Q: A methionine sits among glutamates and isoleucines on a helix of the target, a response regulatory domain-containing protein from Pedobacter. How does a 66-residue minibinder fare against that site?

Target: MAKRIFVLEDDQGISEIVEMVLESEGYQVSCFSNVASFNAALSAPPADLYLLDIMLPDGNGLEVRKSLSQNELTSKQPVLVMSAHTNSPEDINWPGPQYFIAKPFDIAELTERIASLIKD

Starting binder: PSRLERMLIRLLGMRRRLRARLARARAAEPSGERDERVATTEWPISLVNPLIEMVEEAMEEVRRRQ

Predicted complex (target, then binder):
Amino acid sequence: MAKRIFVLEDDQGISEIVEMVLESEGYQVSCFSNVASFNAALSAPPADLYLLDIMLPDGNGLEVRKSLSQNELTSKQPVLVMSAHTNSPEDINWPGPQYFIAKPFDIAELTERIASLIKD
Amino acid sequence: PSRLERMLIRLLGMRRRLRARLARARAAEPSGERDERVATTEWPISLVNPLIEMVEEAMEEVRRRQ
């Protein structure tokens, strides 16, 4: 059974590539370009991983991460945040550095990090 | 078209669109915002290029086995 990944990223150039790469690794991928559509798609069963950009047209991915952690539906699922070099160290260290991936990243960095987080 | 050919067509289309986006960003007046748009477009191109190379190499290997 394919693991499911939700991707919240408003840059179509990045989201299209991420989708293609993750699909080629065998994941089922759903992409959302804004917080509203991402939230509207949350339902049972939860995705196996949530990949979030921080900067979004209608919100902040760190606030979305916090909401996911407080929602019983999604609170046990891994969340990986795509961070820019300008993000503060406090943001990077909660819940731990393994839950952030720094942009710019290459394909191997992305796929290896996601596989690590999904496999427990 | 084969699975490899479909992948290549999709990747080439992505790259073409990203290169057009990059050219538009580079044509704007110099500024911090312009530089950021250039960098954020150069990055996805850097992801696409190795994928294209991988697919092209796979297609060439298939041809060599004929």

A: Its first helix lies against the target's Met20 and nearby acids, and its second against the target's Ile14, Ile17, Ile107 and loop from Lys103 to Asp106. All structures and binding changes here are computed, not measured. Each trial is compared with the parent sequence, the best design so far.

Q: What does M14T+R17S+W43I+L51I do?

A: Binder Met14 touches target Glu16 and Met20, binder Arg17 pairs with target Glu16, binder Trp43 covers target Ile14 and the loop, and binder Leu51 meets target Ile107. Predicted affinity rises, making this the parent sequence. Binder Thr14 hydrogen-bonds to target Glu16, but the position 17 salt bridge and most position 43 contacts vanish, so the contacts hardly explain the gain.

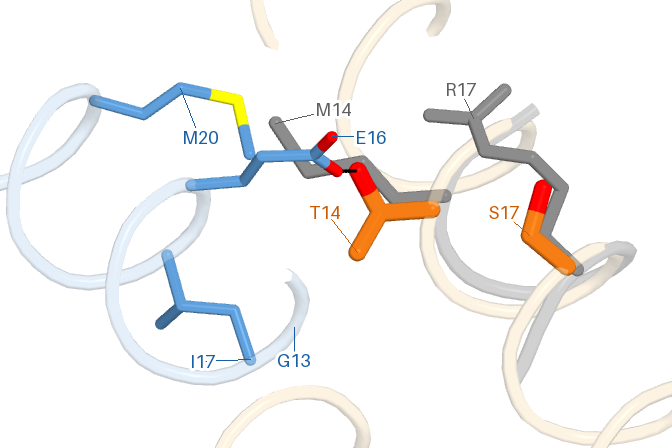
M14T and R17S near target Glu16, Ile17 and Met20, with old side chains gray, new ones orange and target residues blue. Throughout, dashed lines are the polar contacts of just the one model drawn; the text goes by what most predictions agree on, which may be fewer bonds.

Q: And R21N+P44L+I51W?

A: Binder Arg21 forms a salt bridge with target Asp11, while binder Pro44 touches target Gly13 and Ile14, and binder Ile51 target Ile107. Predicted affinity falls sharply, and no reliable complex emerges. The lost charge or the tryptophan's bulk may be responsible.

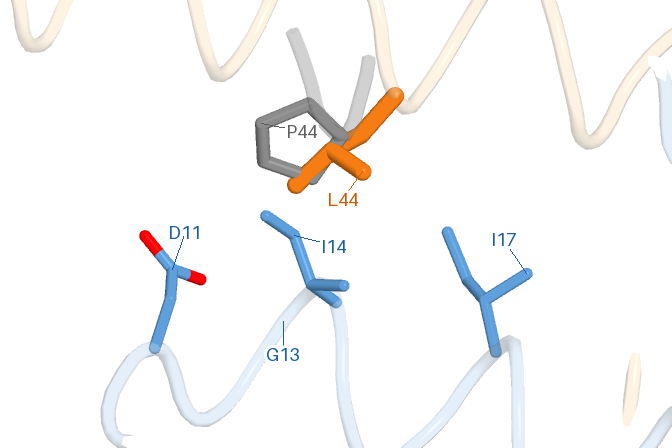
P44L near target Gly13, Ile14 and Ile17.

Q: What about L11S+I43L+L47V?

A: Binder Leu11 rests on target Met20, binder Ile43 grazes target Ile14, and binder Leu47 contacts target Ile14, Ile17 and Phe105. The combination is predicted to impair binding greatly, leaving the placement uncertain. Valine may be too short for that hydrophobic patch.

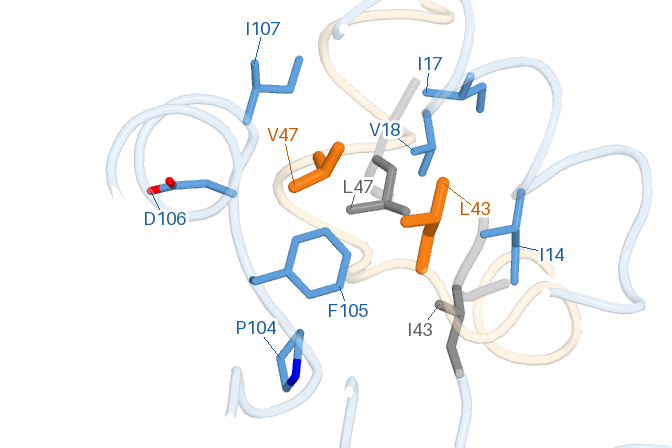
L47V and I43L near target Ile14, Ile17 and Phe105.

Q: How does I43W+P50Y fare?

A: Binder Ile43 only brushes target Ile14, and binder Pro50 has no lasting partner. Predicted affinity falls steeply. The tryptophan regains the loop and the tyrosine reaches target Ile107, though contacts with target Gly13, Ile17 and Ser24 disappear elsewhere. The cause is unclear.

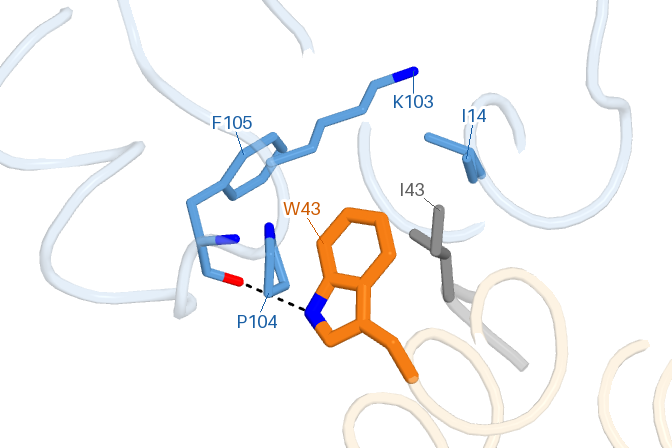
I43W near target Ile14, Lys103, Pro104 and Phe105.

Q: And T14A+I43W+P44L?

A: Binder Thr14 contacts target Glu16 and Ile17, binder Ile43 skims target Ile14, and binder Pro44 meets target Gly13 and Ile14. These edits are predicted to improve binding and are kept. Binder Trp43 covers the loop and hydrogen-bonds to target Phe105's backbone, binder Leu44 adds target Ile17, and binder Ala14 makes little contact. Tryptophan and leucine each appeared in a losing variant, so context apparently matters.

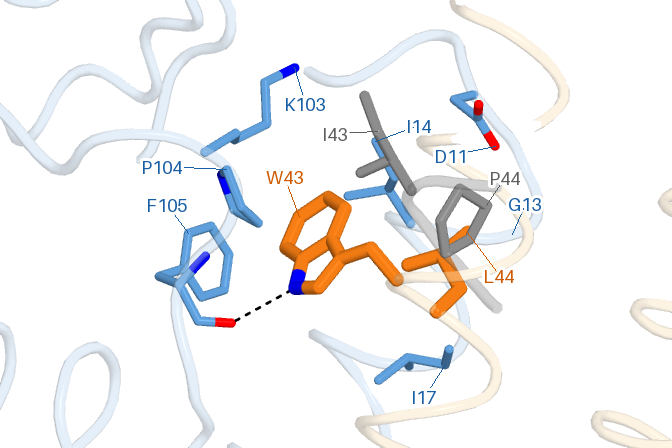
P44L and I43W near target Ile14, Ile17 and Phe105.

Q: What follows from L44H+L47M?

A: Binder Leu44 lies against target Gly13, Ile14 and Ile17, and binder Leu47 against target Asp106 and Ile107. Predicted affinity falls a long way, with no dependable binding arrangement. Polar histidine may suit the isoleucines poorly, though the methionine could also contribute.

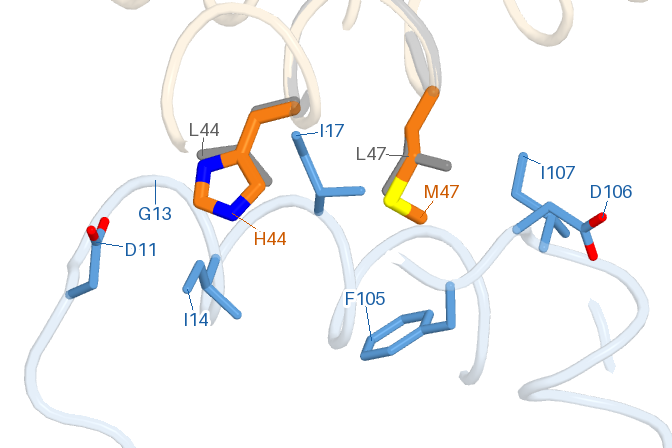
L44H and L47M, overlaid on the parent's pose, near target Ile14, Ile17 and Ile107.

Q: And R21Y+I51M?

A: Binder Arg21 pairs with target Asp11, and binder Ile51 touches target Ile107. The pair is predicted to impair binding. The methionine adds target Met20 and Val21, but the tyrosine finds no partner, so the lost salt bridge probably outweighs the extra packing.

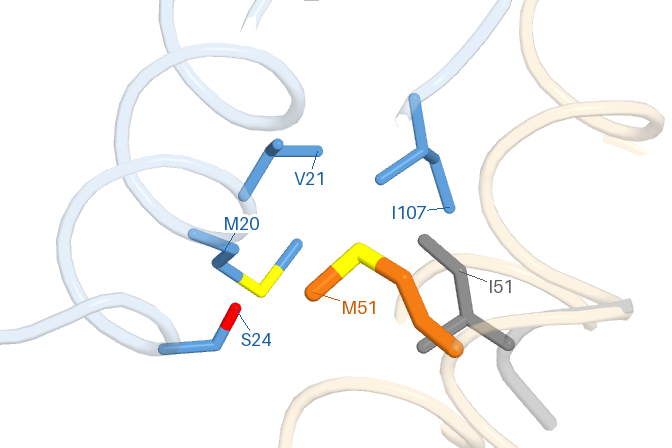
I51M near target Met20, Val21 and Ile107.

Q: What about L11A+S17R?

A: Binder Leu11 sits on target Met20, while binder Ser17 holds no stable contact. Predicted affinity rises, and both edits join the parent sequence. The alanine scarcely reaches target Met20, but the arginine restores the salt bridge to target Glu16, plausibly helping. Binder Leu18 and Ile51 also gain hydrophobic contacts.

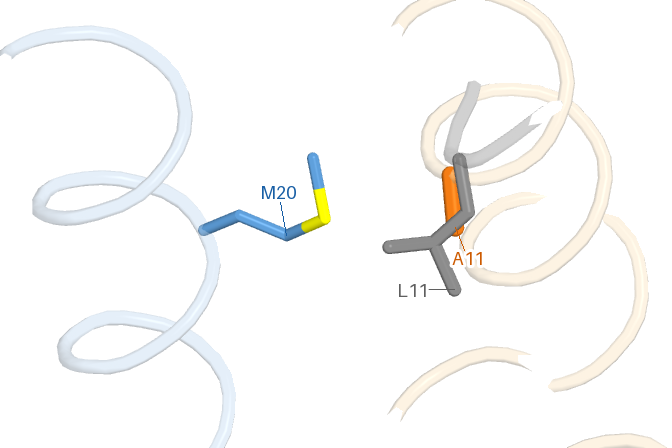
L11A beside target Met20.

Q: How does A14F+R21K do?

A: Binder Ala14 grazes target Glu16, Ile17 and Met20, and binder Arg21 bridges to target Asp11. Predicted affinity falls. The phenylalanine packs broadly, but binder residues 18, 40 and 44 lose contacts, perhaps through crowding. Lysine, despite its charge, fails to hold target Asp11.

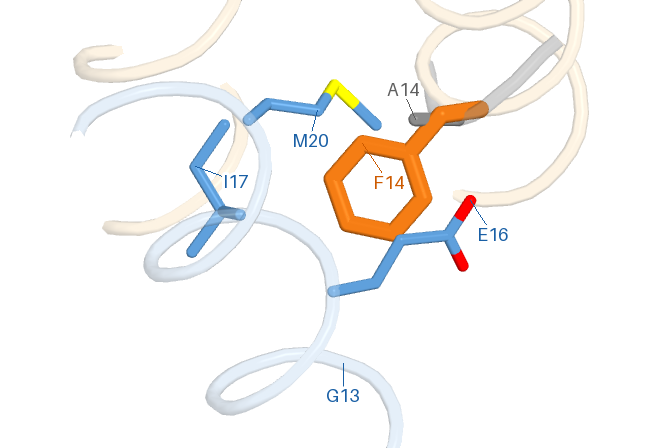
A14F near target Gly13, Glu16, Ile17 and Met20.

Q: And R3Q+R10F+R21H?

A: Binder Arg3 brushes target Glu23 and Ser24, binder Arg10 pairs with target Glu19 and Glu23 over Met20, and binder Arg21 with target Asp11. A large fall in affinity is predicted. The phenylalanine touches target Glu16 and Met20, but those salt bridges are gone, likely a heavy cost beside so acidic a surface.

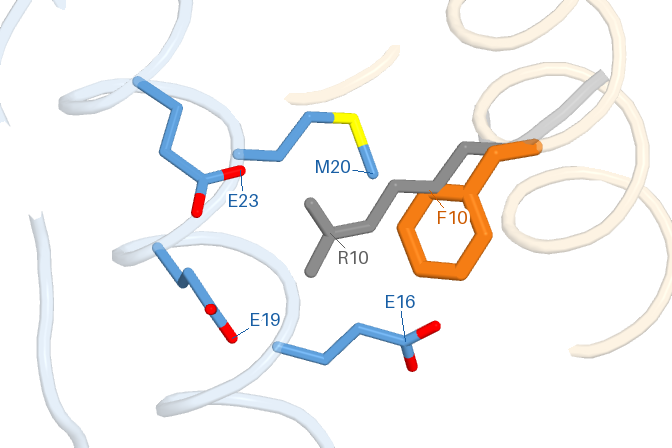
R10F near target Glu19, Met20 and Glu23.

Q: What does L18F+E33A+P50Y do?

A: Binder Leu18 touches target Ile17, binder Glu33 has no target partner, and binder Pro50 just reaches target Ile107. The set is predicted to improve binding and is carried forward. Binder Phe18 spans target Gly13 and Ile17, and binder Tyr50 rests on target Ile107. The phenyl ring may use the room glycine leaves. The tyrosine accompanied a loss earlier, so credit is uncertain.

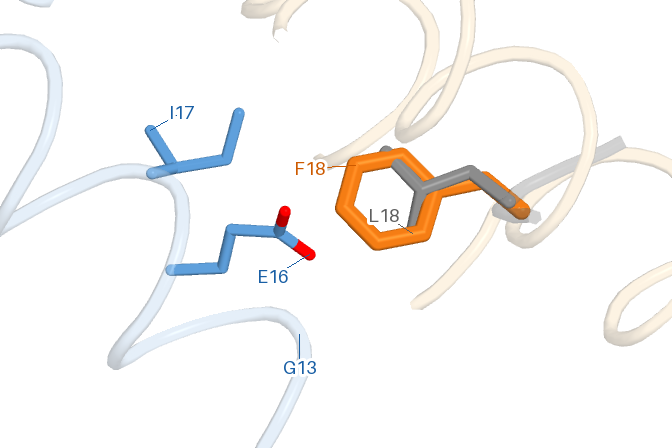
L18F near target Gly13, Glu16 and Ile17.

Q: And R3N+R21Y?

A: Binder Arg3 now lacks a lasting contact, while binder Arg21 still holds target Asp11. Predicted affinity falls. Neither replacement engages the target, which points to the missing salt bridge.

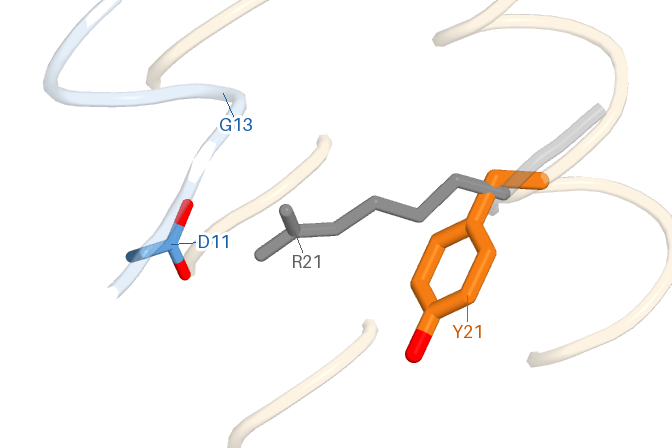
R21Y near target Asp11 and Gly13.

Q: What about R3E+R10Q+R37Y+E53R?

A: Of these binder residues, only Arg10 engages the target, at Glu19, Glu23 and Met20. Predicted affinity is essentially unchanged, so the parent sequence stays. The glutamine keeps target Met20, and binder Tyr37 grazes target Asp11. Position 10's salt bridges seem dispensable, unless the other edits compensate.

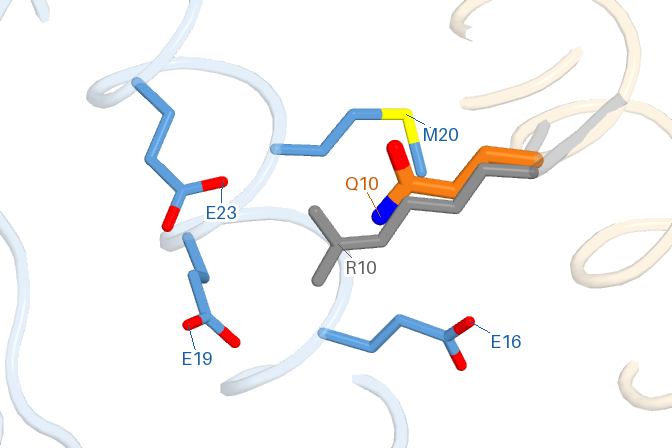
R10Q near target Glu19, Met20 and Glu23.

Q: How does A14L+L47H fare?

A: Binder Ala14 lightly touches target Glu16 and Met20, and binder Leu47 contacts target Ile17 and Ile107. This is predicted to impair binding severely. The new leucine packs on the alanine's partners, while the histidine hydrogen-bonds to target Phe105's backbone but leaves target Ile17. Binder Trp43 and Tyr50 lose contacts, suggesting disrupted hydrophobic packing.

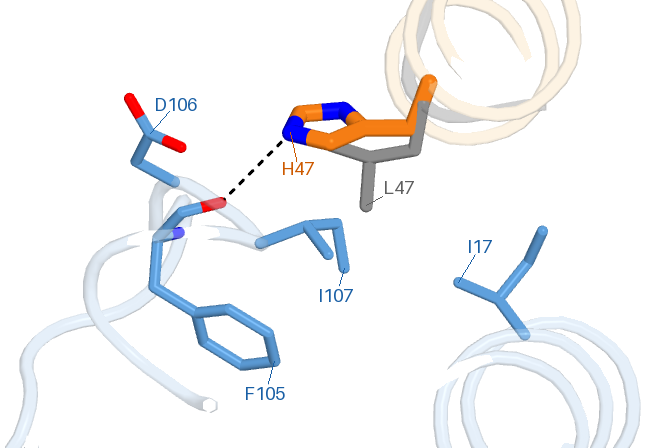
L47H near target Ile17, Phe105 and Ile107.

Q: And R3Q+R17K+L44F+I51F?

A: Binder Arg3 is unengaged, binder Arg17 pairs with target Glu16, binder Leu44 meets target Gly13 and Ile14, and binder Ile51 touches target Ile17, Met20, Val21 and Ile107. Predicted affinity falls. The lysine keeps the salt bridge and binder Phe44 gains contacts, but binder Phe51 loses target Ile17 and Ile107, perhaps fitting poorly between them.

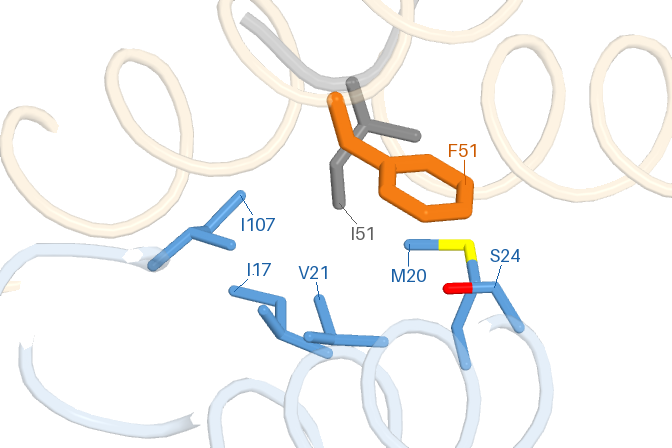
I51F near target Ile17, Met20, Val21 and Ile107.

Q: What follows from L44I+L47F?

A: Binder Leu44 contacts target Gly13 and Ile14, and binder Leu47 target Ile17 and Ile107. Predicted affinity falls markedly. Both replacements touch more residues, yet binder Phe18, Val48 and Ile51 all lose target Ile17. The new ring may wedge the surfaces apart.

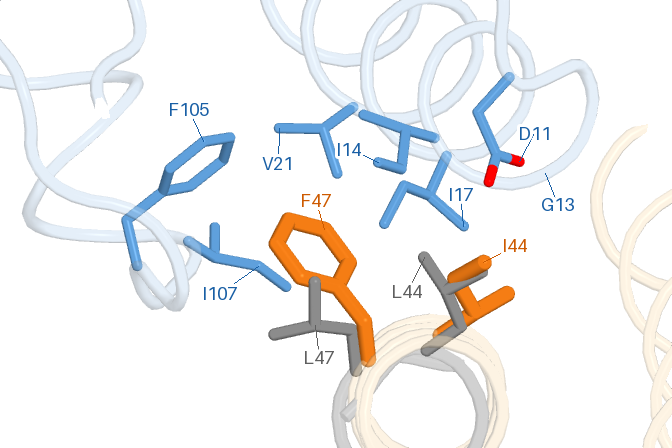
L47F and L44I near target Ile14, Ile17 and Phe105.

Q: And R17M+R21Y+T40Y?

A: Binder Arg17 and Arg21 pair with target Glu16 and Asp11 respectively, and binder Thr40 touches target Ile14. These edits are predicted to impair binding greatly. Binder Tyr40 hydrogen-bonds to target Asp11, apparently a poor substitute for both salt bridges.

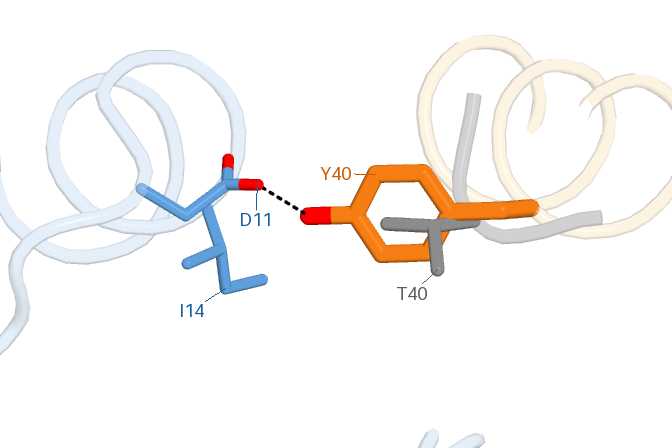
T40Y near target Asp11 and Ile14.

Q: What about R21K+L44F+L47Y?

A: Binder Arg21 holds target Asp11, binder Leu44 meets target Gly13 and Ile14, and binder Leu47 target Ile17 and Ile107. Predicted affinity falls sharply, and the complex cannot be modelled with confidence. Aromatic crowding and the arginine's removal may both contribute.

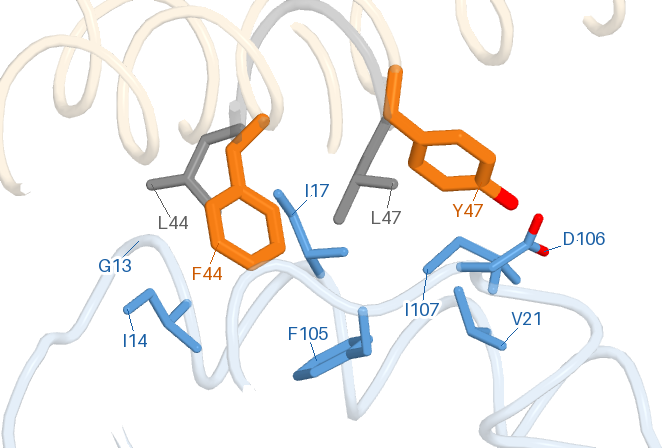
L44F and L47Y near target Ile14, Ile17 and Phe105.

Q: Which design is best overall?

A: The parent sequence produced by L18F+E33A+P50Y, which has a confidently modelled interface and far higher predicted affinity than the start.

Final binder: PSRLERMLIRALGARRRFRARLARARAAEPSGARDERVATTEWLISLVNYIIEMVEEAMEEVRRRQ

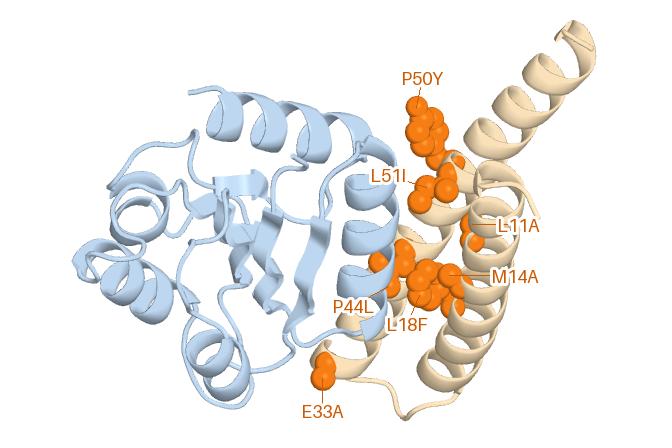
The final complex, target pale blue and binder pale orange, with side chains that differ from the start as orange spheres.

Q: What does this target want from a binder?

A: The predictions favor hydrophobic packing bordered by positive charge. Binder Leu44, Leu47, Val48 and Ile51 cover the target's isoleucines, while binder Trp43 takes the loop, binder Phe18 target Gly13, and binder Tyr50 target Ile107. Binder Arg21 and Arg17 pair with target Asp11 and Glu16, whereas binder Arg10's charge seems more negotiable. Alanine suffices at binder positions 11 and 14.

The predictions disfavor replacing binder Arg21 or Leu47, since every such variant fares worse, though always alongside other edits. They also discourage histidine at binder position 44, aromatics at 44 or 51, and enlarging binder Ala14.